The target was the transcriptional activatory protein BadR, from Hyphomicrobiales.

Target sequence: MKTYDEIETEAEDKLASRVWFHLMRAHRYLYPRFERSLRTHGIDNPVWYEILLEIERAGEQGAKAADLQEHLHMAQFSMSRHIARMEKKGLIERRPDKEDGRAQLIFLTPQAAHAHEEIWPHYFKIIQQEVGARLNKKEAFELFKLLTKLYE

Starting binder sequence: GKKLRKFFEELIDKYHKYLVEEAKKTKNAKENIKKVKKYFKELKKEFEKLKDPKESDRIGLRLVRAVMLYQHGLITFSEVLSQLKEILK

Folding the sequences together gives this model.
């Protein structure tokens, strides 16, 4: 097995490959743990939680589906399916954009606020257990910064 | 409804306690604790005056938004205080 010191001296193209394959592996390892926690609390897919956060970032004027797609790097069909299911569960509502009658604005409901209050303590705990316990403050900040460079 | 209003009333008290504890972790803890207590006293008073569910729900949702964004590291504690101040305008 190669040590980290040996890997560090590898050619740049080999290191890029290691990053890509280990990014995929980390996601495959972590994702089911988060998914399981959220489903027991009525969030069918972890991405719903991210969608709720992006709608909150848009504020009182509401969120456009296109902006959600861009920020979350999600295809239109997938976003539309999630939005429809979240609306059916009462977590969001859609209203026509008064300035563009063909566009729809997406808003959080009070039911979403309730769901968040039930779920967040458990989700926070899993984030601490799976990420916080494995990375110190410096490592977590550097990893966050490096990850954002991959999709700027 | 009546149950949603009660939910937001309890949430105001819960977030008051939560943000006081978070304020203790900030550089200007004494000042920030004082601001949190002031803003939540005013917020509770204003929320109790509102009879229209649309207005009380809007206030409750704005509070949840500010705290939710802070909990996920998307805004700073200082930005939470600014958002609380805006809710009270």
């Amino acid at each position: 097995m190669k040590t980290y010191d040996e890997i560090e001296t590898e050619a740049e193209d080999k290191l890029a490959s290691r990053v890509w394959f280990h990014l995929m592996r980390a996601h495959r390892y972590l994702y089911p743990r988060f998914e399981r926690s959220l489903r027991t609390h009525g969030i069918d897919n972890p991405v719903w939680y991210e969608i709720l956060l992006e709608i909150e970032r848009a504020g009182e004027q509401g969120a456009k589906a296109a902006d959600l797609q861009e920020h979350l790097h999600m295809a239109q069909f997938s976003m539309s399916r999630h939005i429809a299911r979240m609306e059916k569960k009462g977590l969001i509502e859609r209203r026509p954009d008064k300035e563009d009658g063909r566009a729809q604005l997406i808003f959080l409901t009070p039911q979403a606020a309730h769901a968040h209050e039930e779920i967040w303590p458990h989700y926070f705990k899993i984030i601490q257990q799976e990420v916080g316990a494995r990375l110190n403050k410096k490592e977590a900040f550097e990893l966050f910064k490096l990850l954002t460079k991959l999709y700027e | 409804g009546k149950k949603l209003r009660k939910f937001f009333e309890e949430l105001i008290d819960k977030y008051h306690k939560y943000l006081v504890e978070e304020a203790k972790k900030t550089k200007n803890a004494k000042e920030n604790i004082k601001k949190v207590k002031k803003y939540f006293k005013e917020l509770k008073k204003e929320f109790e005056k509102l009879k229209d569910p649309k207005e009380s729900d809007r206030i409750g949702l704005r509070l949840v938004r500010a705290v939710m964004l802070y909990q996920h590291g998307l805004i700073t504690f200082s930005e939470v205080l600014s958002q609380l101040k805006e809710i009270l305008k």

All structures and binding outcomes described here came from computational prediction, and none was measured in an experiment.

The first step made L61Y and R65L in the binder's third helix, and the calculation disfavored the pair. Both a larger aromatic side chain and the removal of a positive charge were involved, but neither this variant nor the starting design could be placed reliably on the target, so contacts offered no explanation. The starting design remained the template, meaning the best design so far and the one receiving the next edits.

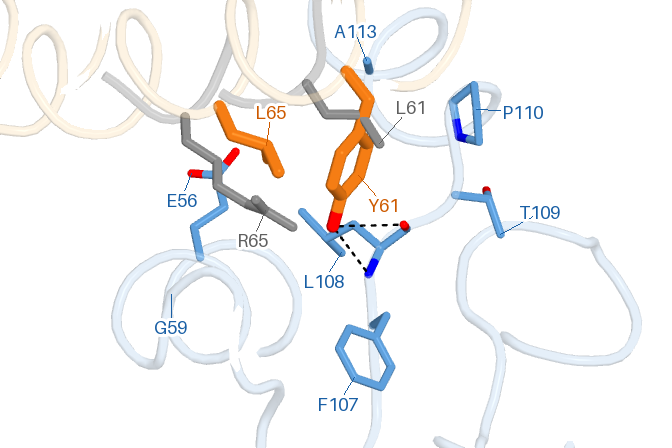
Binder edits L61Y and R65L near target E56, L108, T109 and P110, with old side chains in gray, new ones in orange and target residues in blue. Here and below, any dashes link polar atoms that lie close in one sampled model; the text goes by what most predictions agree on, which may be fewer bonds.

R62M in the third helix and V80A in the fourth came next, and together they were favored by the calculation. The binder now took up a well-defined position, with M62 lying against target E60 and A80 making no consistent contact with the target. Since the earlier placement was uncertain and the edits came together, neither could be given the credit. Both entered the template.

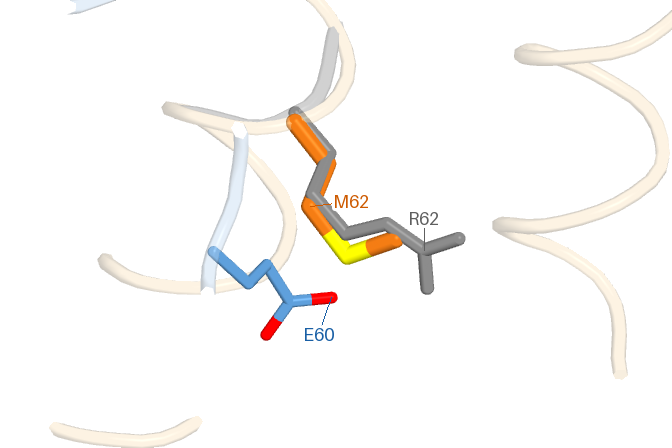
Binder edit R62M beside target E60.

The calculation disfavored the following step, R65Y with L69M, both in the third helix. Binder R65 had touched target E56, G59 and E60 and formed a salt bridge with E56. Tyrosine reached E56 and target L108 but could not pair charges. Binder L69 had rested against target E56 and R57, whereas methionine only grazed target L53 and R57. Either the lost salt bridge or the looser fit may have outweighed new contacts from binder R58 to target E60 and binder H72 to target Y123.

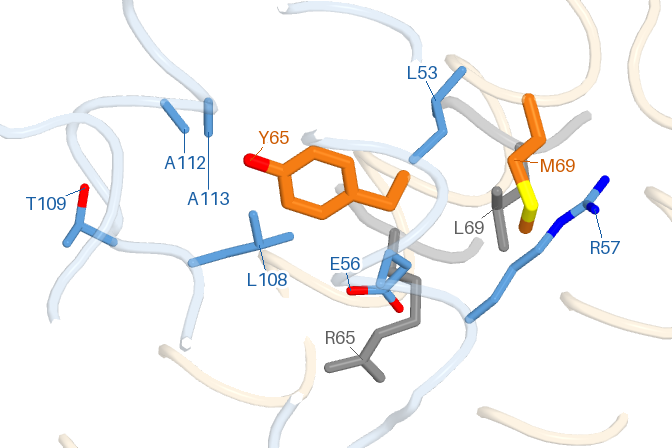
Binder edits R65Y and L69M among target L53, E56, R57 and L108.

F77M and S82E, in the fourth helix, were favored by the calculation and carried forward. Neither position engaged the target consistently before or after, so the contacts did not account for the gain. An effect on the binder's own fold or overall charge was possible.

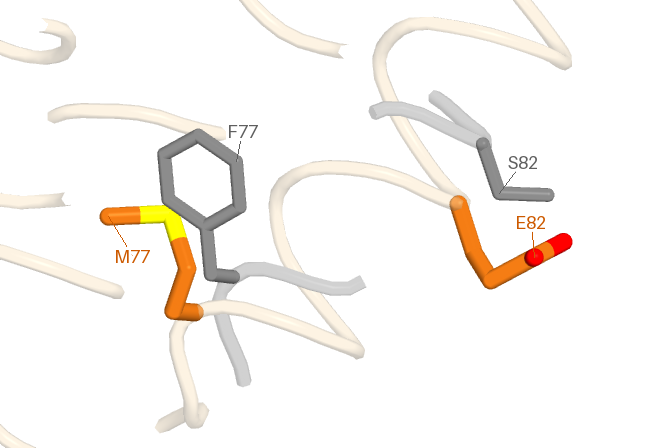
Binder edits F77M and S82E, with no target residue near enough to be drawn.

F7T, in the first helix, was strongly disfavored by the calculation. The phenylalanine had lain across target A113, H114 and E117, and with threonine the binder no longer had a dependable placement. A short, branched side chain presumably could not cover the same stretch of target helix, and threonine is also less suited to a helical backbone.

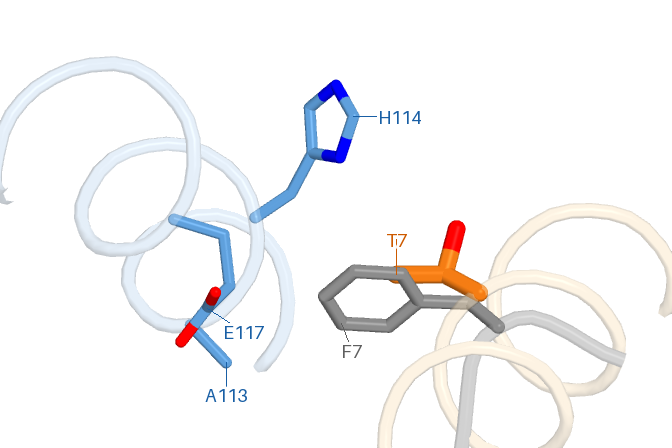
Binder edit F7T facing target A113, H114 and E117.

The next step paired R65Y with Q71K in the third helix, and the calculation disfavored it heavily. In the template, binder R65 made its salt bridge to target E56, while binder Q71 hydrogen-bonded to target H116 and leaned on W120. The variant's position on the target became uncertain. Tyrosine at 65 had been compatible with a defined complex earlier, which cast suspicion on the lysine, although the differing backgrounds left the cause open.

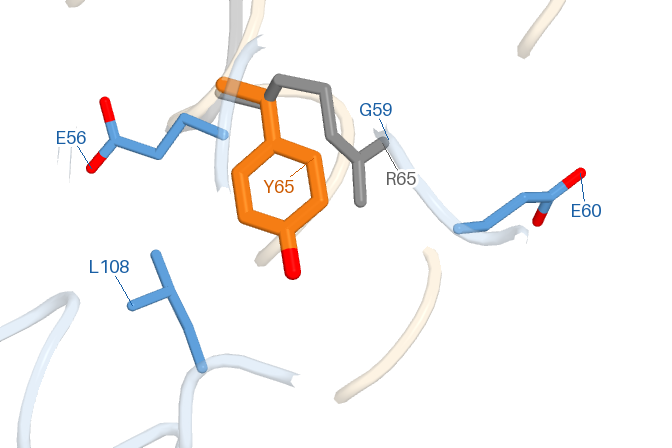
Binder edit R65Y near target E56, G59, E60 and L108.

L4D, near the start of the first helix, was strongly favored by the calculation. Leucine had touched only target P110. Aspartate kept that contact and added a hydrogen bond to target H114, while binder F8 and D57 also came into contact with P110. A short polar side chain apparently suited this edge of the site, where it could meet the histidine and perhaps let its neighbors settle around the proline. D4 joined the template.

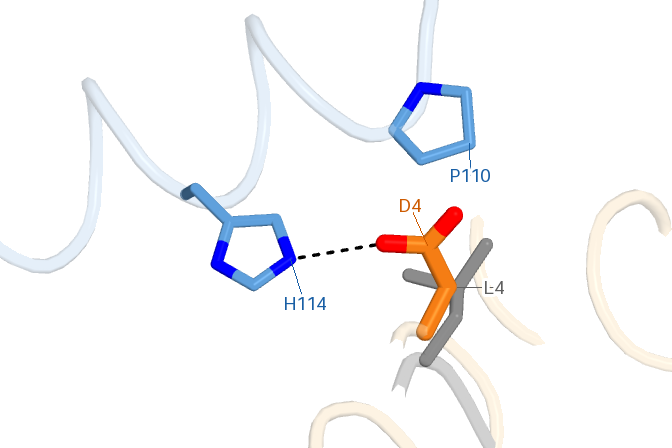
Binder edit L4D beside target P110 and H114.

With M68T, in the third helix, came a design that the calculation disfavored. Methionine had stretched between target Y49, L53 and H116, but threonine reached only H116. Binder H72 gained a hydrogen bond to target Y49, which seemingly did not make up for the missing nonpolar contact. The position appeared to need a side chain long enough to span both target helices.

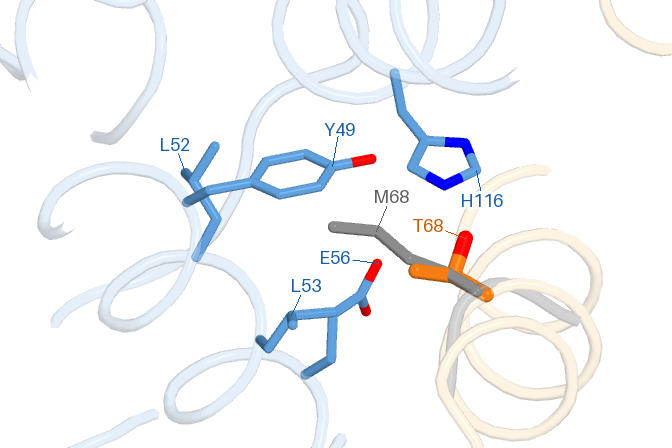
Binder edit M68T among target Y49, L52, L53, E56 and H116.

F7W in the first helix and L69G in the third were disfavored by the calculation as a pair. Tryptophan covered target A113, H114 and E117 as phenylalanine had, and added a hydrogen bond to H114. Glycine gave up the leucine's contacts with target E56 and R57, and binder M68 lost touch with target Y49. Glycine, which also tends to destabilize helices, was the likelier cause, but tryptophan was not tested alone.

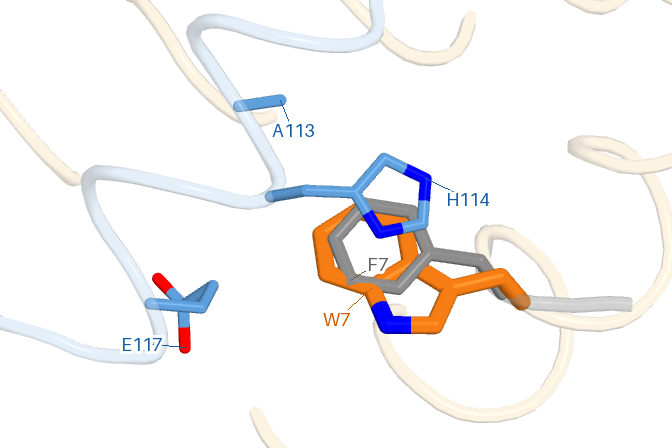
Binder edit F7W facing target A113, H114 and E117.

The calculation strongly disfavored D4E in the first helix combined with M68F in the third. Glutamate preserved both the contact with target P110 and the hydrogen bond to H114. Phenylalanine kept the methionine's partners, target Y49, L53 and H116, and added L52 and E56. The contacts therefore did not explain the drop. A rigid ring may have crowded a space that flexible methionine filled comfortably, or the longer acid may have fitted less well.

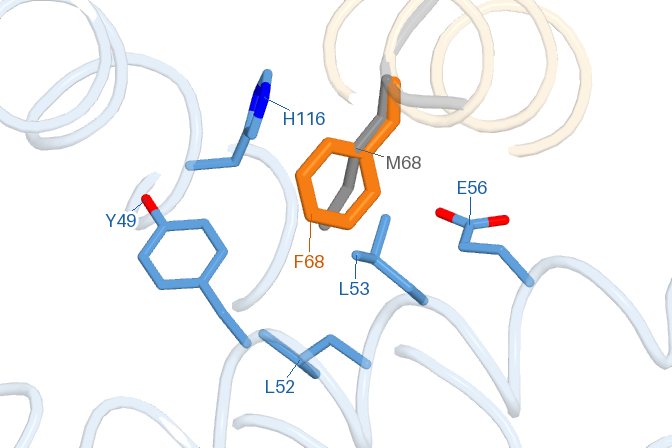
Binder edit M68F among target Y49, L52, L53, E56 and H116.

R58H in the third helix, with L74T in the loop after it, was disfavored by the calculation. Histidine replaced the arginine's salt bridge to target E60 with a hydrogen bond and side-chain contact. Threonine touched target R57 instead of L53, ending a leucine-to-leucine contact. Both residues still reached the target, but a charge pair and a hydrophobic pairing were gone, and either loss could have mattered.

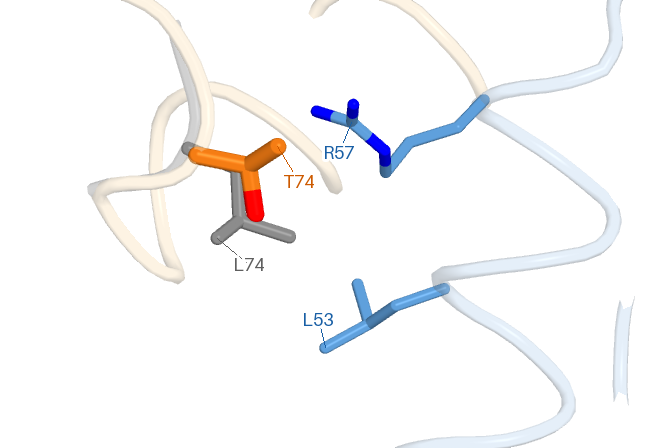
Binder edit L74T near target L53 and R57.

D57T, in the binder's third helix, was neither favored nor disfavored by the calculation, and the template kept its aspartate. Threonine sat against target P110 just as aspartate had, suggesting that this contact needed no charge. The hydrogen bond from binder D4 to target H114 disappeared, as did the contact from binder F8 to P110. Their loss at no evident cost cautioned against attributing the whole L4D gain to them.

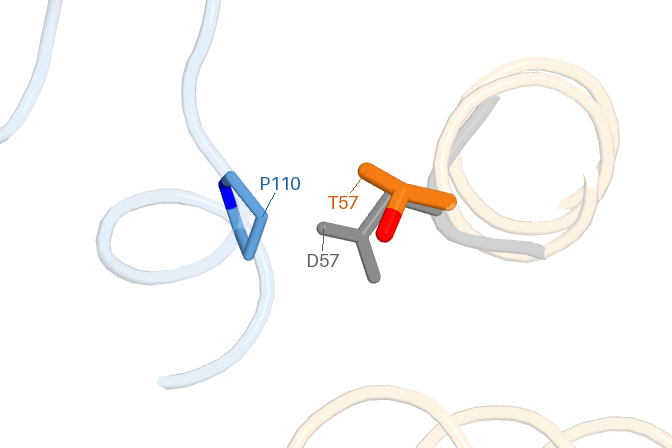
Binder edit D57T beside target P110.

Q71F, in the third helix, was disfavored by the calculation by a wide margin. Phenylalanine lay against target W120 and F124 but could not make the glutamine's hydrogen bond to H116, and binder H72 lost contact with W120. Other interactions appeared, including hydrogen bonds from binder H72 to target Y49 and from the backbone of binder L74 to target R57, without rescuing the design. Despite its aromatic surroundings, the position seemed to depend on a well-placed polar group.

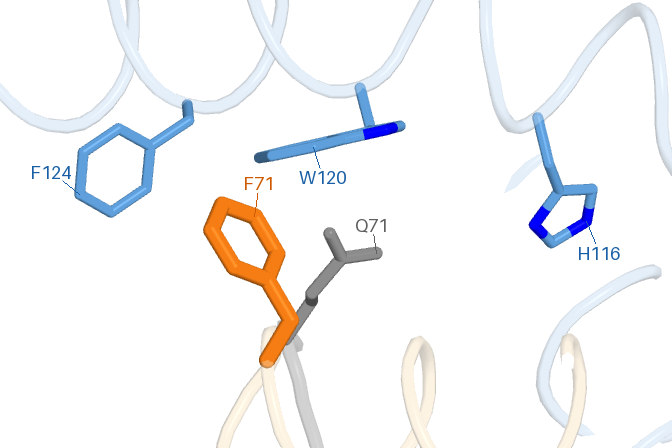
Binder edit Q71F near target H116, W120 and F124.

The calculation also strongly disfavored R65L in the third helix together with L74F in the adjoining loop. In this template binder R65 touched target E56 and G59, with no salt bridge evident. Leucine touched E56 and target L108 instead. Phenylalanine kept position 74 against target L53, and binder F8 picked up target A113. Removing a positive charge beside an acidic patch was a plausible cause, though the ring's extra bulk could not be excluded.

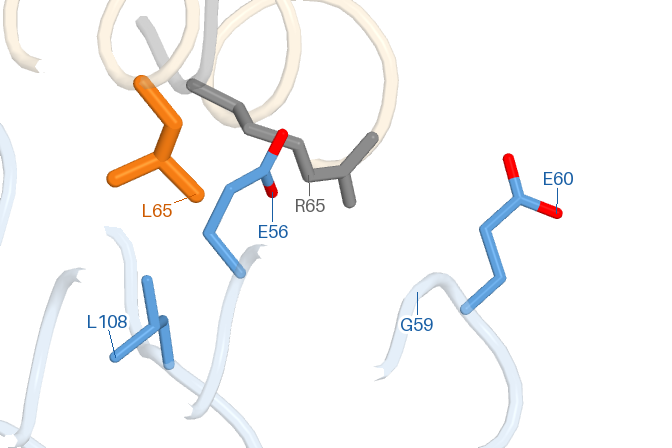
Binder edit R65L near target E56, G59, E60 and L108.

Y15F in the first helix and D57N in the third, though chemically modest, were strongly disfavored by the calculation. Phenylalanine stayed against target E117 but lacked the hydroxyl that had hydrogen-bonded to it. Asparagine still touched target P110. Elsewhere, binder L69 lost target E56 and binder F8 gained A113. Because neutral threonine had been tolerated at binder position 57, the missing hydroxyl was the more likely explanation, though unproven.

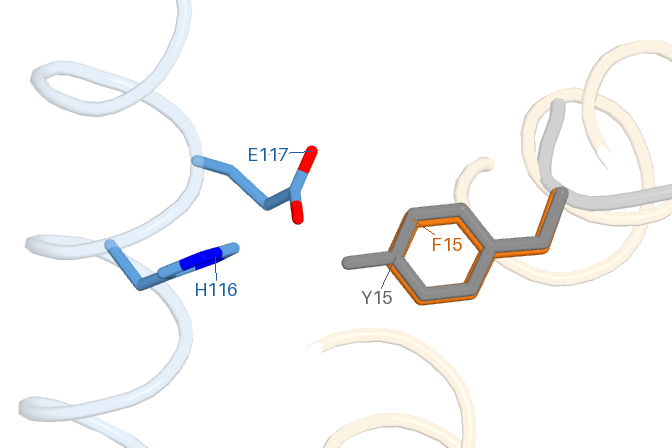
Binder edit Y15F beside target H116 and E117.

F7Q, in the first helix, produced a design that the calculation sharply disfavored. Glutamine touched and hydrogen-bonded to target H114 but left A113 and E117 uncovered. Binder F8 also met H114, while binder L69 lost target R57. Taken with the threonine result, this suggested that position 7 needed a broad nonpolar face, for which a hydrogen bond was no substitute.

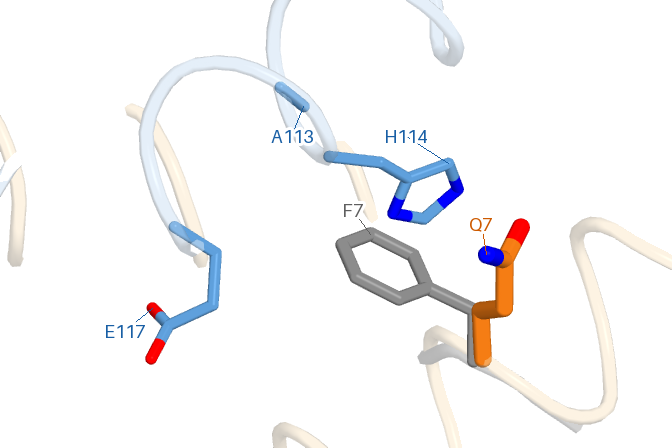
Binder edit F7Q facing target A113, H114 and E117.

L61D and M62L, neighbors in the third helix, were heavily disfavored by the calculation. Binder L61 had covered target T109 and P110, whereas aspartate ended up near the like charge of target E60. Leucine at 62 did not maintain the methionine's contact with E60. The binder shifted on the target, so that its D4 left P110 and H114, its F7 left A113, and its K3 and V64 met H114 instead. Charge repulsion and the loss of nonpolar cover probably contributed.

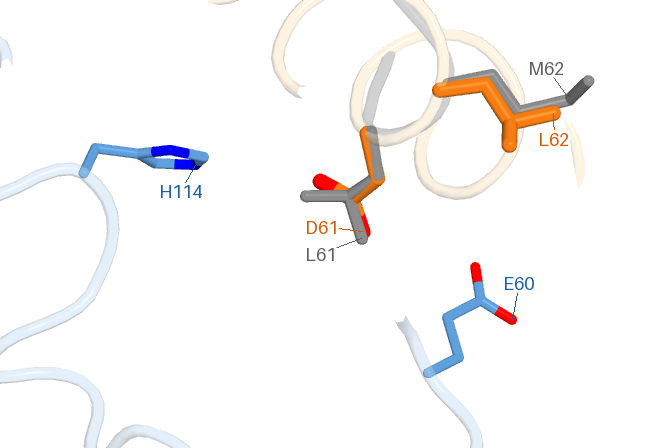
Binder edits L61D and M62L with target E60 and H114, the old binder overlaid on the new pose.

V64A with H72K, both in the third helix, was strongly disfavored by the calculation. Alanine only brushed target A113, which valine had contacted more fully. Lysine kept the histidine's partners, target Y49, L53 and W120, and added a salt bridge to E56. However, binder M68 lost Y49 and L53 while gaining target E56 and A113. The smaller side chain at 64 or the charge among hydrophobic residues may have disturbed the center of the interface.

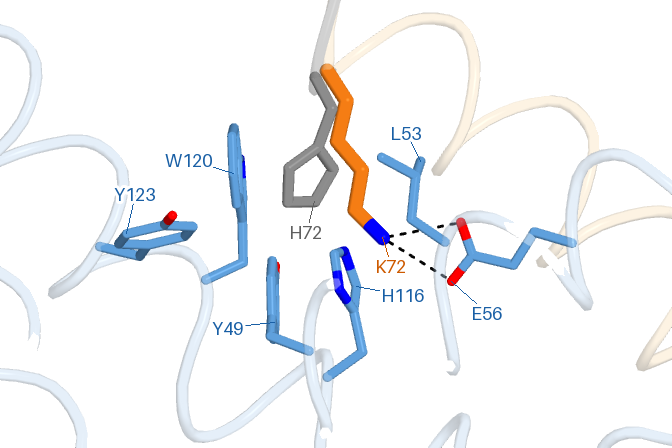
Binder edit H72K among target Y49, L53, E56 and W120.

The best design overall was the template established by L4D, carrying L4D, R62M, F77M, V80A and S82E. The calculation strongly favored it over the start and modelled its interface with confidence.

Final binder sequence: GKKDRKFFEELIDKYHKYLVEEAKKTKNAKENIKKVKKYFKELKKEFEKLKDPKESDRIGLMLVRAVMLYQHGLITMSEALEQLKEILK

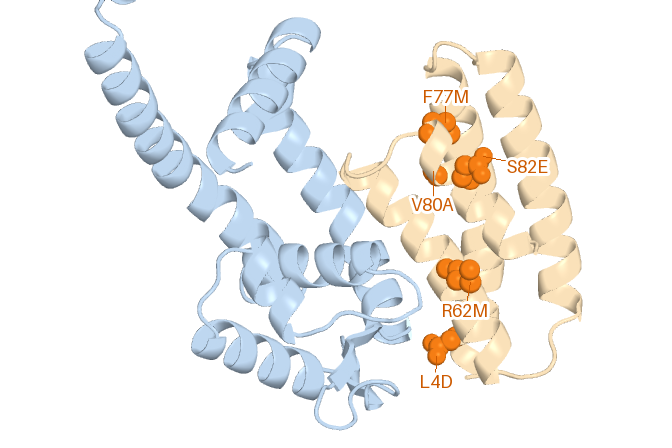
The final complex, with the target in pale blue, the binder in pale orange and side chains that differ from the start as orange spheres.

The predictions favored a binder whose first and third helices lay against the target surface spanning Y49 to E60 and T109 to W120. On the first helix, single edits supported a large aromatic side chain at position 7, covering target A113, H114 and E117, and aspartate over leucine at position 4, beside target P110 and H114. Binder L11, K14 and Y15 surrounded target E117, offering nonpolar contact, a salt bridge and a hydroxyl, respectively.

On the third helix, single edits supported a long nonpolar methionine at 68, reaching target Y49, L53 and H116, and glutamine at 71, hydrogen-bonding to H116 beside W120. Paired edits pointed less firmly to keeping binder L61, V64, L69 and L74 as medium-sized hydrophobic residues, H72 against target Y49, L53 and W120, and R58 and R65 facing the acidic target residues E56 and E60, with M62 alongside. Binder position 57 accepted threonine as readily as aspartate.

The predictions disfavored small or polar replacements at binder positions 7 and 68, phenylalanine at 71, and combinations that brought an acid toward target E60, put glycine at binder position 69 or removed the hydroxyl of binder Y15. Added contacts often came with worse predicted binding, so the calculation generally favored keeping the close nonpolar fit and its existing polar partners over reaching for more.